A nanobody against thymidylate synthase from an unclassified Mucilaginibacter

The binder covered a surface where an exposed strand edge ran beside a largely hydrophobic patch between helices, with polar and charged side chains around the rim. The target was a thymidylate synthase from an unclassified Mucilaginibacter, possibly just one domain of it, and the binder was a 118-residue nanobody. Every structure here was modelled, and every verdict on binding is a prediction drawn from those models, not a measurement.

Target sequence: MPNSTPQVFNPDTIIQRNESRFLASQLGTETVMMDMDSGDYLGINSVASDMWALLEQPIKVETLIKNMVEMYDVSEEVCRAEVDAFLPKMFAQNMLIVKDAA

Starting nanobody: QVQLVESGGGLVQAGGSLRLSCAASRSTFDFDVMGWYRQAPGKQRELVADITSGGRTNYADSVKGRFTIARDNAKNTAYLQMNSLKPEDTAVYYCNAAMGFRFGFSLWGQGTQVTVSS

Computed backbone of the complex, before any changes:
């Protein structure tokens, strides 16, 4: 069982969606995804789908937050809190690649 | 990674009962809603029942009074007691567990077959 240190997402951390692991399909504004290793399905709503799209190329967490703030006309403080809470869940489900993890 | 594992499906005579279970393996996720959907051949997937972490339940009209959903938050497990089963209840039953406020996130089980013979 993994007993590793939890992944920390600093503003300078560079992340990208784990594209090769998931077969994703848009269903309206939402995304249905199959983990090709496990065969499991997961779904993400329209807001999370927009984030998934922004993660197509490597991006700093800070830049991701700024892009989401602009898209949704929400305060940076609220957006940061929500992104910071969501990224670990994505990582736990193998949805993210961390580019500058040492 | 978190997975949803269903159990309890099978073949049963009409009028019989089954109890489905859905456990989230090794999860620290606090799912806001857990529930069951079903899909019969040639039909769309439909909600059967769901239950919030606070215990509020919702049922499809076709199962009210026959099915009861419950959850054990400490075990991250949901249960569907299915009584007075009918052939039209035949379907693959899928567990779903959802969480998130602005960023909505849900997991699906692989499904368990329920077959009700006349």
């Amino acid at each position: 069982m993994p007993n590793s240190t939890p992944q920390v997402f600093n503003p300078d951390t560079i992340i990208q969606r784990n594209e090769s692991r998931f077969l994703a399909s848009q269903l309206g504004t939402e995304t249905v995804m199959m983990d090709m290793d496990s065969g499991d399905y997961l779904g993400i709503n329209s807001v999370a789908s927009d984030m998934w799209a922004l993660l197509e190329q490597p991006i700093k967490v800070e830049t991701l937050i700024k892009n989401m703030v602009e898209m949704y006309d929400v305060s940076e403080e609220v957006c940061r809190a929500e992104v910071d809470a969501f990224l670990p869940k994505m990582f736990a489900q193998n949805m993210l690649i961390v580019k500058d993890a040492a | 990674q978190v997975q949803l594992v269903e159990s309890g499906g099978g073949l049963v005579q009409a009028g019989g009962s089954l109890r489905l279970s859905c456990a989230a393996s090794r999860s620290t996720f606090d799912f806001d809603v857990m529930g069951w959907y079903r899909q019969a051949p040639g039909k769309q997937r439909e909600l059967v029942a769901d239950i919030t972490s606070g215990g509020r339940t919702n049922y499809a009209d076709s199962v009210k009074g026959r099915f009861t959903i419950a959850r054990d938050n400490a075990k991250n497990t949901a249960y569907l007691q299915m009584n007075s089963l009918k052939p039209e209840d035949t379907a693959v039953y899928y567990c779903n567990a959802a969480m998130g406020f602005r960023f909505g996130f849900s997991l699906w089980g692989q499904g368990t077959q329920v077959t009700v013979s006349s």

Residues are numbered sequentially along each chain, not by an antibody scheme. In the starting model, the binder's CDR3 loop and the framework just after it followed the strand edge, making backbone hydrogen bonds to target Tyr41, Gly43 and Asn45. Binder Phe29, in CDR1, rested on the target helix bearing Lys89, Ala92 and Gln93, while the binder's N-terminus made hydrogen bonds along the rim. All substitutions were in the binder, and each round was compared with the parent, the best design up to that point.

In round 1, Phe103→Met + Phe105→Tyr was predicted to be severely damaging. In the parent's CDR3, Phe103 sat in a pocket formed by target Val47, Ala48, Met51, Met68, Glu82, Val83 and Phe86, while Phe105 lay against target Leu42, Phe86 and Gln93. The variant had no reliable binding pose. A flexible chain in place of one ring and a hydroxyl on the other could each have upset this packing.

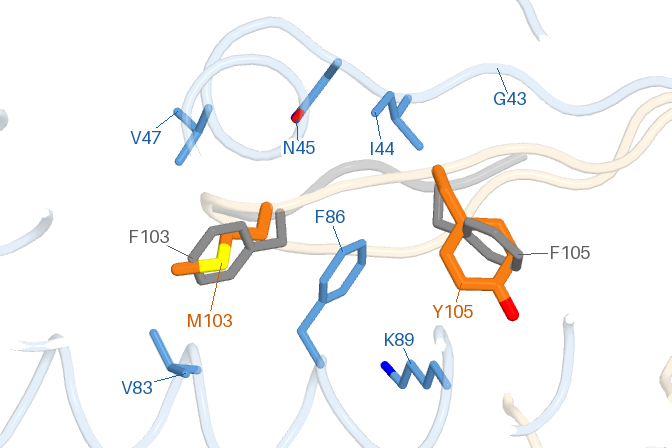
Phe103→Met + Phe105→Tyr near target Val47, Val83 and Phe86, with old side chains in gray, new ones in orange and target residues in blue. In every panel, a dashed line is a polar contact in that particular model; the discussion ignores those that don't recur across predictions.

Round 2 tried Phe103→Ile alone, which was predicted to be highly damaging. Isoleucine kept much of the pocket but lost target Val47 and Met68, and binder Phe105 traded target Leu42 for Ile44 and Lys89. Being hydrophobic was apparently not enough: a side chain that branches right beside the backbone may have been the wrong shape.

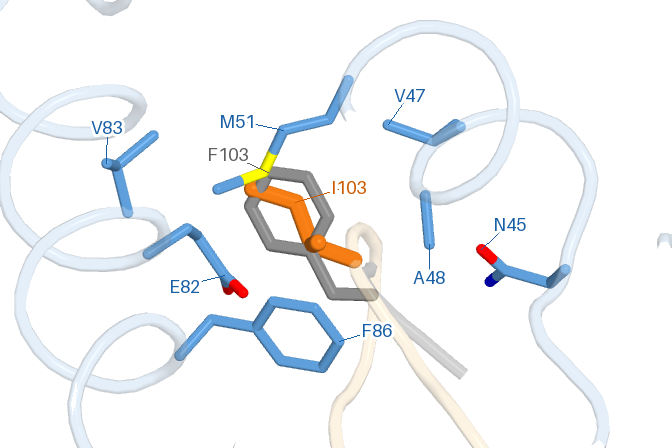
Phe103→Ile with target Val47, Ala48, Met51 and Phe86.

Arg26→Leu + Phe101→Arg, in round 3, was predicted to be tolerated, with no real change. Position 26 in CDR1 had no lasting contact with the target as either residue. In CDR3, Phe101 had only grazed target Glu82, and arginine formed a salt bridge with it, while binder Gln3 stopped packing against target Asp40. An exposed ion pair competes with water, which may explain the lack of gain. The parent was kept.

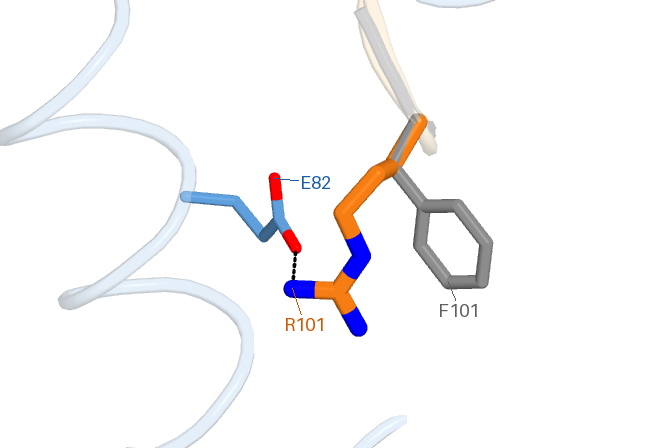
Phe101→Arg beside target Glu82.

For round 4, Phe103→Tyr + Ser106→Arg was predicted to be severely damaging. The model could not place this variant with confidence. Tyrosine brought a hydroxyl to the mostly nonpolar pocket, and arginine added bulk and charge where Ser106 had paired its backbone with target Gly43. This round could not separate the two effects.

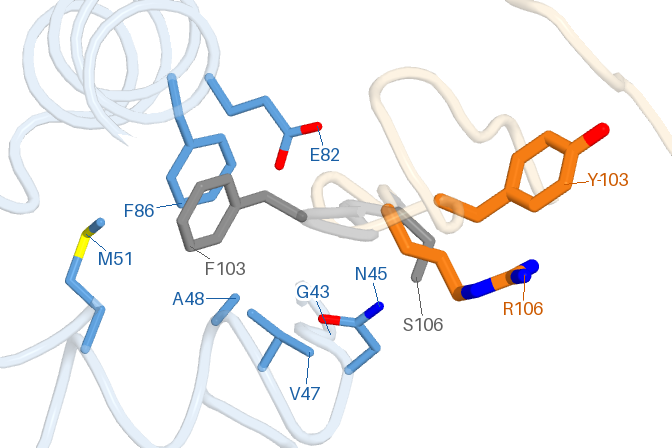
Phe103→Tyr + Ser106→Arg laid onto the parent's pose, with target Gly43, Val47, Met51 and Phe86.

Phe103→Lys + Ser106→Ala followed in round 5 and was predicted to be very damaging. Again no dependable pose emerged. Burying lysine's charge among the pocket's hydrocarbon side chains would be costly, whereas alanine could in principle keep the backbone bond to target Gly43, but neither was tested alone.

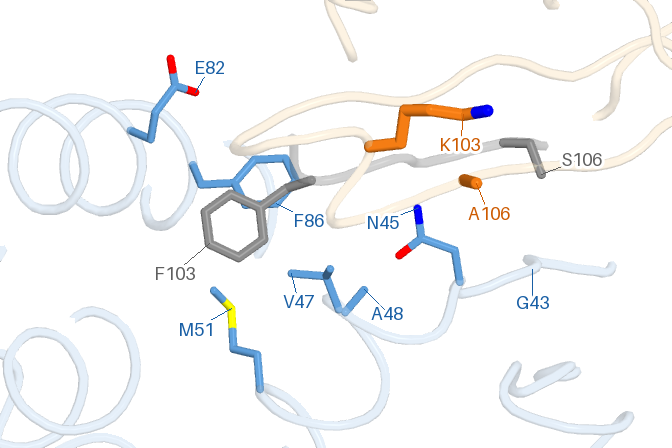
Phe103→Lys + Ser106→Ala near target Gly43, Met51, Glu82 and Phe86.

Round 6 combined Gly104→Phe + Phe105→Ile, a pair predicted to be strongly damaging. Phe104 kept glycine's backbone hydrogen bonds to target Asn45 and added packing against it. Ile105 left target Leu42, held on to Phe86 and Gln93, and reached Lys89 and Met90. Binder Val2 and Phe29 both lost their contacts with target Gln93, although Leu107 gained one and Phe29 picked up target Pro88. The new contacts may have come at the price of a strained loop, since glycine allows backbone angles that other residues resist.

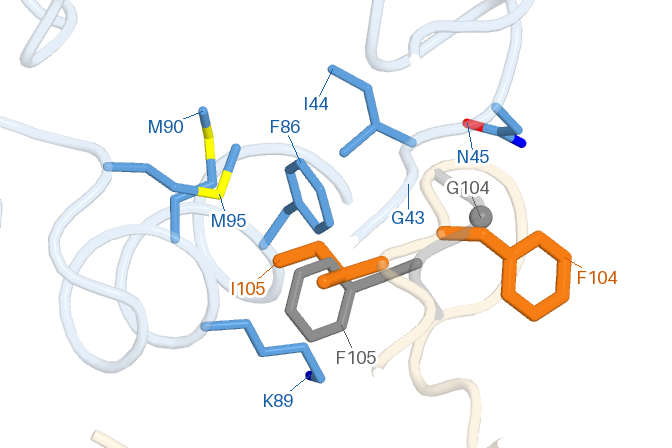
Gly104→Phe + Phe105→Ile with target Asn45, Phe86, Lys89 and Met90.

In round 7, Phe105→Leu was predicted to be advantageous. Leucine kept the ring's contacts with target Leu42 and Phe86 and gave up Gln93, against which binder Leu107 now packed. The smaller side chain plausibly fitted more easily between strand and helix while keeping the site hydrophobic. This variant became the parent.

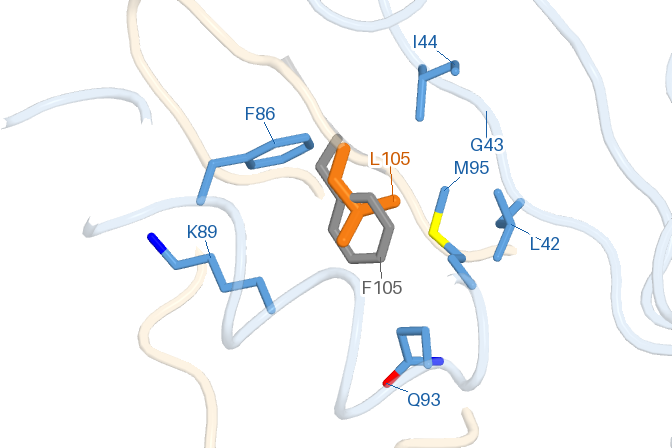
Phe105→Leu among target Leu42, Phe86 and Gln93.

Leu107→Tyr, the substitution in round 8, was predicted to be highly damaging. Tyrosine retained leucine's packing on target Leu42 and Gln93 and added a hydrogen bond to Gln93. However, binder Val2 lost its hydrogen bond to that same residue, and Gln3 lost its bond to target Asp40. The larger ring seems to have crowded the binder's own N-terminus.

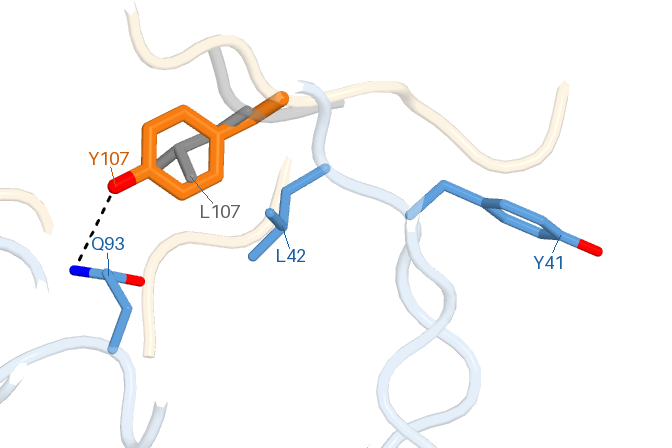
Leu107→Tyr beside target Tyr41, Leu42 and Gln93.

Round 9 paired Phe103→Lys + Leu105→Phe and was predicted to be severely damaging. Lysine abandoned the pocket and only brushed target Asn45, while Phe105 spread onto target Met33, Ile44 and Ala48 in addition to Leu42 and Phe86. The binder shifted: its Phe101 reached target Val47 and Met68 and its Asp32 formed a salt bridge with target Lys89, but Val2, Gln3 and Phe29 lost contacts. Phe105 had been compatible with the original pose, so the shift probably reflected a charge avoiding burial.

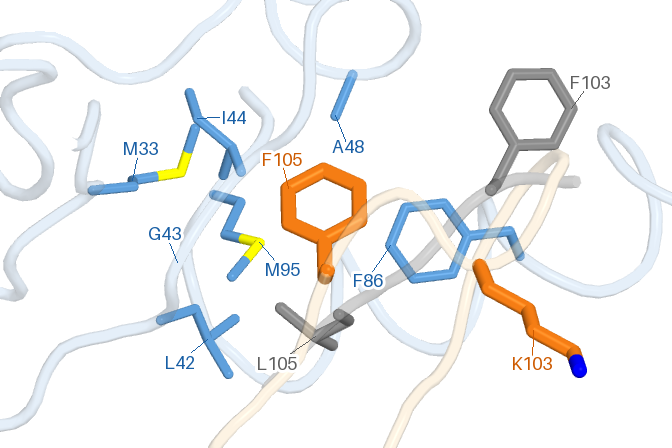
Phe103→Lys + Leu105→Phe with target Met33, Leu42, Ile44, Ala48 and Phe86.

With Phe29→Arg + Arg102→Ser in round 10, the change was predicted to be very damaging. In the parent, Phe29 covered target Lys89, Ala92 and Gln93, and Arg102 in CDR3 packed on target Glu82 while bonding through the backbone to Asn45. The variant had no convincing pose. It put a positive charge near Lys89 and shortened the side chain facing Glu82, and either could have contributed.

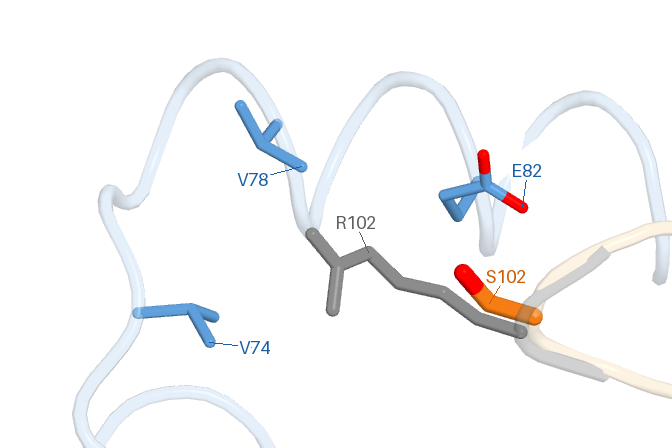
Arg102→Ser near target Val74, Val78 and Glu82.

Round 11 introduced Met99→Ser + Ser106→Gly, predicted to be strongly damaging. Met99 in CDR3 had packed against target Lys89, and Ser106 had paired with target Gly43. No pose could be trusted afterwards. Serine offers little nonpolar surface and glycine loosens a backbone, so both were plausible causes.

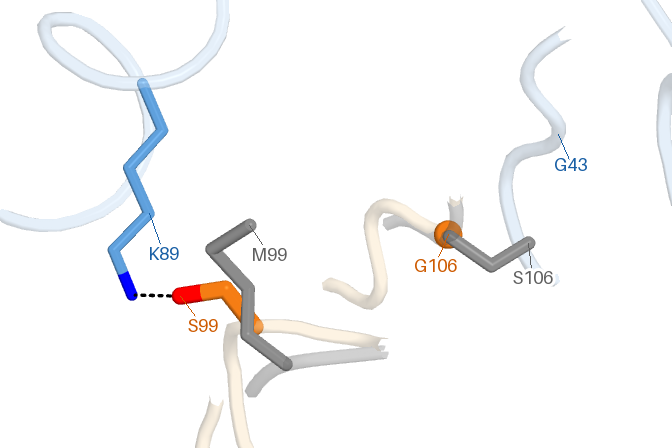
Met99→Ser + Ser106→Gly with target Gly43 and Lys89.

In round 12, Met99→Asp + Phe101→Ala was predicted to be damaging. Aspartate replaced methionine's packing on target Lys89 with a salt bridge, while position 101 stayed at the fringe of the interface. Binder Leu105 also lost contact with target Leu42. The exposed ion pair may not have repaid the lost packing, although removing the ring at 101 could have mattered too.

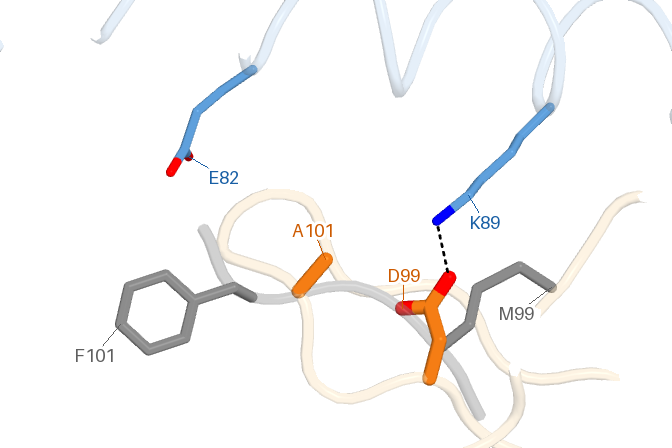
Met99→Asp + Phe101→Ala near target Glu82 and Lys89.

Arg102→Gly, tested alone in round 13, was predicted to be highly damaging. The backbone hydrogen bond to target Asn45 survived, but the packing on target Glu82 disappeared. This suggested that position 102 needed a side chain, to cover the target's surface, to restrain the loop, or both.

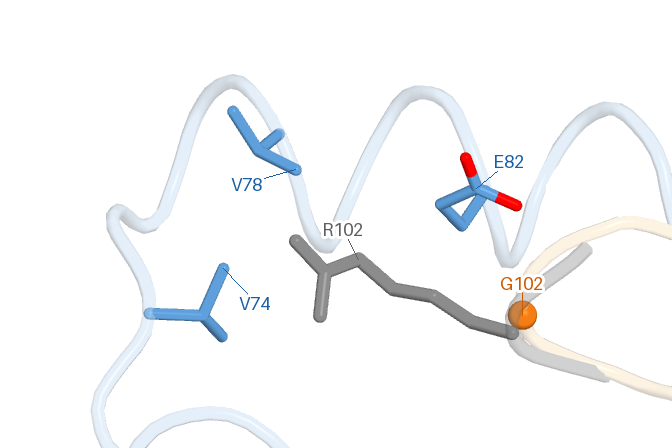
Arg102→Gly beside target Val74, Val78 and Glu82.

Round 14 brought Arg102→Phe + Ser106→Asn, which was predicted to be advantageous. Phe102 kept the backbone bond to target Asn45 and the packing on Glu82, and also lay against target Val47 and Tyr72, nonpolar surfaces well suited to a ring. Asn106 preserved the backbone pairing with target Gly43 while adding a further hydrogen bond and packing there. Either could account for the gain, and both were carried forward in the new parent.

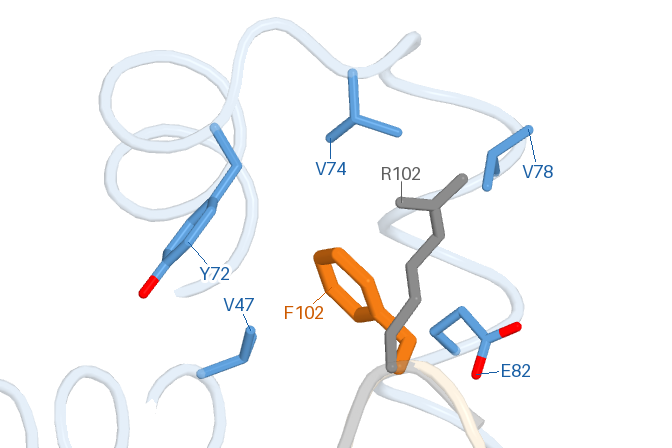
Arg102→Phe with target Val47, Tyr72 and Glu82.

In round 15, Phe103→Leu was predicted to be tolerated, leaving the design about level with the parent. Leucine lost target Met68 but kept the rest of the pocket, including Val47, which isoleucine had lost in an earlier parent. Leucine branches at the same carbon as phenylalanine and so probably mimicked its shape better. The parent retained Phe103.

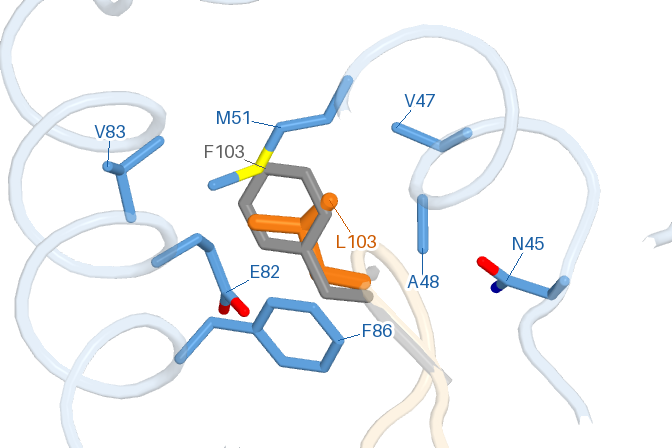
Phe103→Leu among target Val47, Ala48, Met51, Val83 and Phe86.

Round 16 made the substitution Leu107→Val, predicted to be damaging. Where leucine had packed on target Leu42 and Gln93, valine made only glancing contact with them and with Tyr41. It was still hydrophobic but apparently too short to bridge strand and helix.

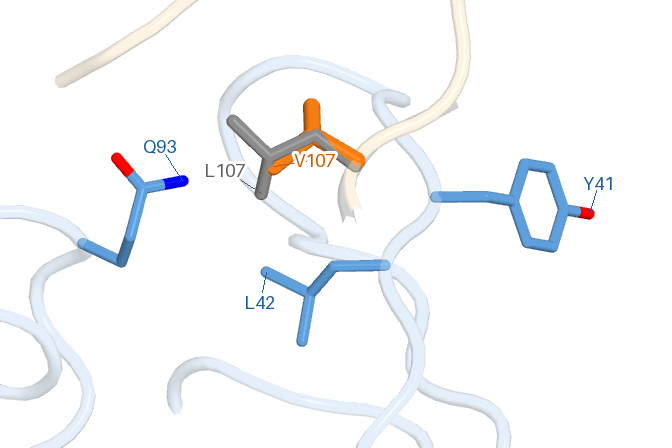
Leu107→Val near target Tyr41, Leu42 and Gln93.

Phe103→Tyr on its own, in round 17, was predicted to be severely damaging. The well-seated phenylalanine gave way to a model with no credible pose. The only difference was a hydroxyl, so the pocket probably lacked the room or the hydrogen-bonding partner for it. That substitution might also have sufficed to explain round 4.

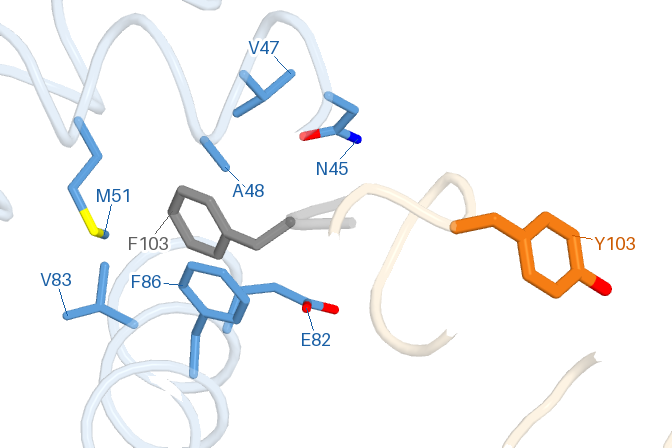
Phe103→Tyr laid onto the parent's pose, with target Val47, Met51, Val83 and Phe86.

In round 18, Phe101→Tyr was predicted to be tolerated, making no appreciable difference. Both rings merely skimmed target Asn45, so the hydroxyl presumably stayed in water. The parent was unchanged.

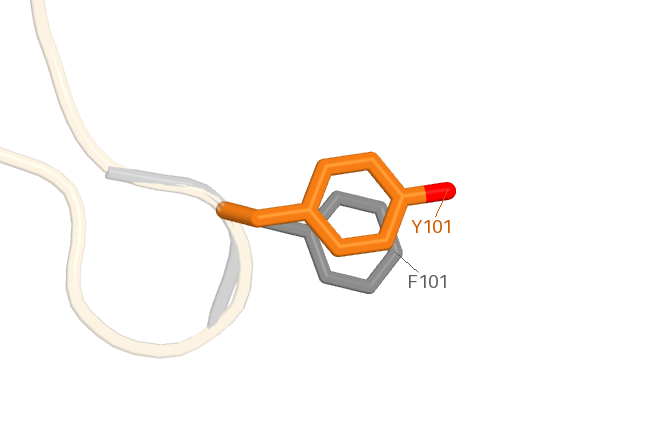
Phe101→Tyr, with no target residue close enough to be drawn.

Round 19 joined Phe101→Tyr + Leu107→Ser and was predicted to be strongly damaging. Tyr101 made a backbone hydrogen bond to target Asn45 and binder Val2 gained packing on target Gln93, but Ser107 scarcely reached target Leu42 or Gln93, and binder Leu105 lost Leu42 as well. Because Phe101→Tyr had been neutral alone, the small, polar serine was the likely cause.

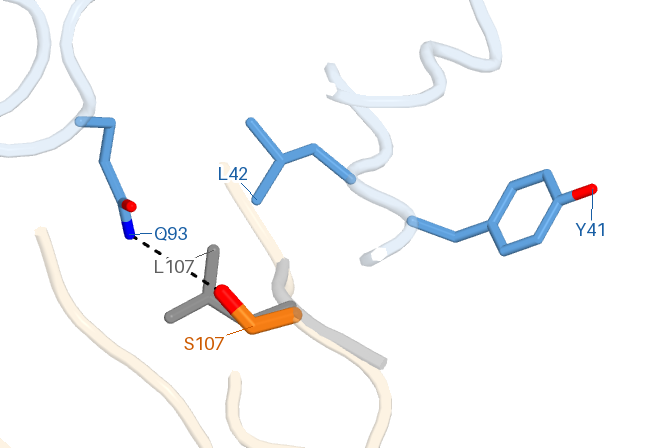
Leu107→Ser near target Tyr41, Leu42 and Gln93.

The best design overall came from round 14 and differed from the start by Arg102→Phe + Phe105→Leu + Ser106→Asn. Its interface was modelled with confidence, and it was predicted to bind far better than the starting nanobody.

Final nanobody: QVQLVESGGGLVQAGGSLRLSCAASRSTFDFDVMGWYRQAPGKQRELVADITSGGRTNYADSVKGRFTIARDNAKNTAYLQMNSLKPEDTAVYYCNAAMGFFFGLNLWGQGTQVTVSS

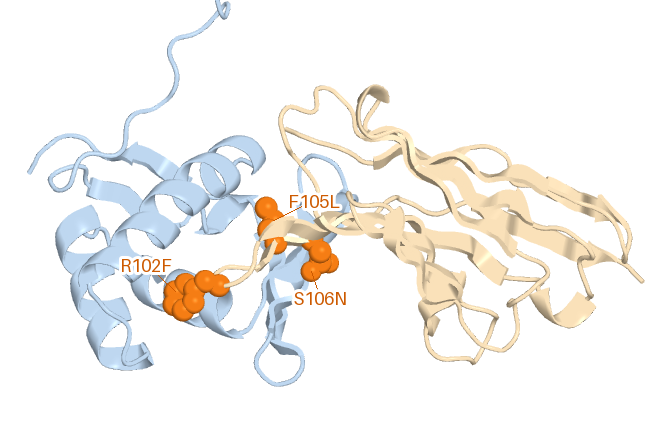
The whole final complex, with the target in pale blue, the binder in pale orange and the side chains that differ from the start as orange spheres.

Taken together, the predictions favored a CDR3 that paired its backbone with the target's strand edge and laid well-fitted hydrophobic side chains beside it. Binder position 103 needed phenylalanine or leucine in the pocket around target Val47, Met51 and Phe86. Leucine was preferred to phenylalanine at 105, and to tyrosine, valine or serine at 107, with both leucines covering target Leu42. Position 102 called for a substantial side chain, and phenylalanine there, against target Val47 and Tyr72, was favored in combination with asparagine at 106, against target Gly43. Binder Phe29, Met99 and Gly104 were changed only in pairs that fared worse, so keeping them was the cautious choice, while positions 26 and 101 had some latitude.

The predictions argued against isoleucine, a hydroxyl or a charge at 103, against glycine at 102, and against bulk that disturbed the hydrogen bonds from the binder's N-terminus to target Asp40 and Gln93. Variants with new salt bridges at the rim showed no predicted gain, so close nonpolar fit along an intact backbone pairing appeared to matter more to this target than added charge.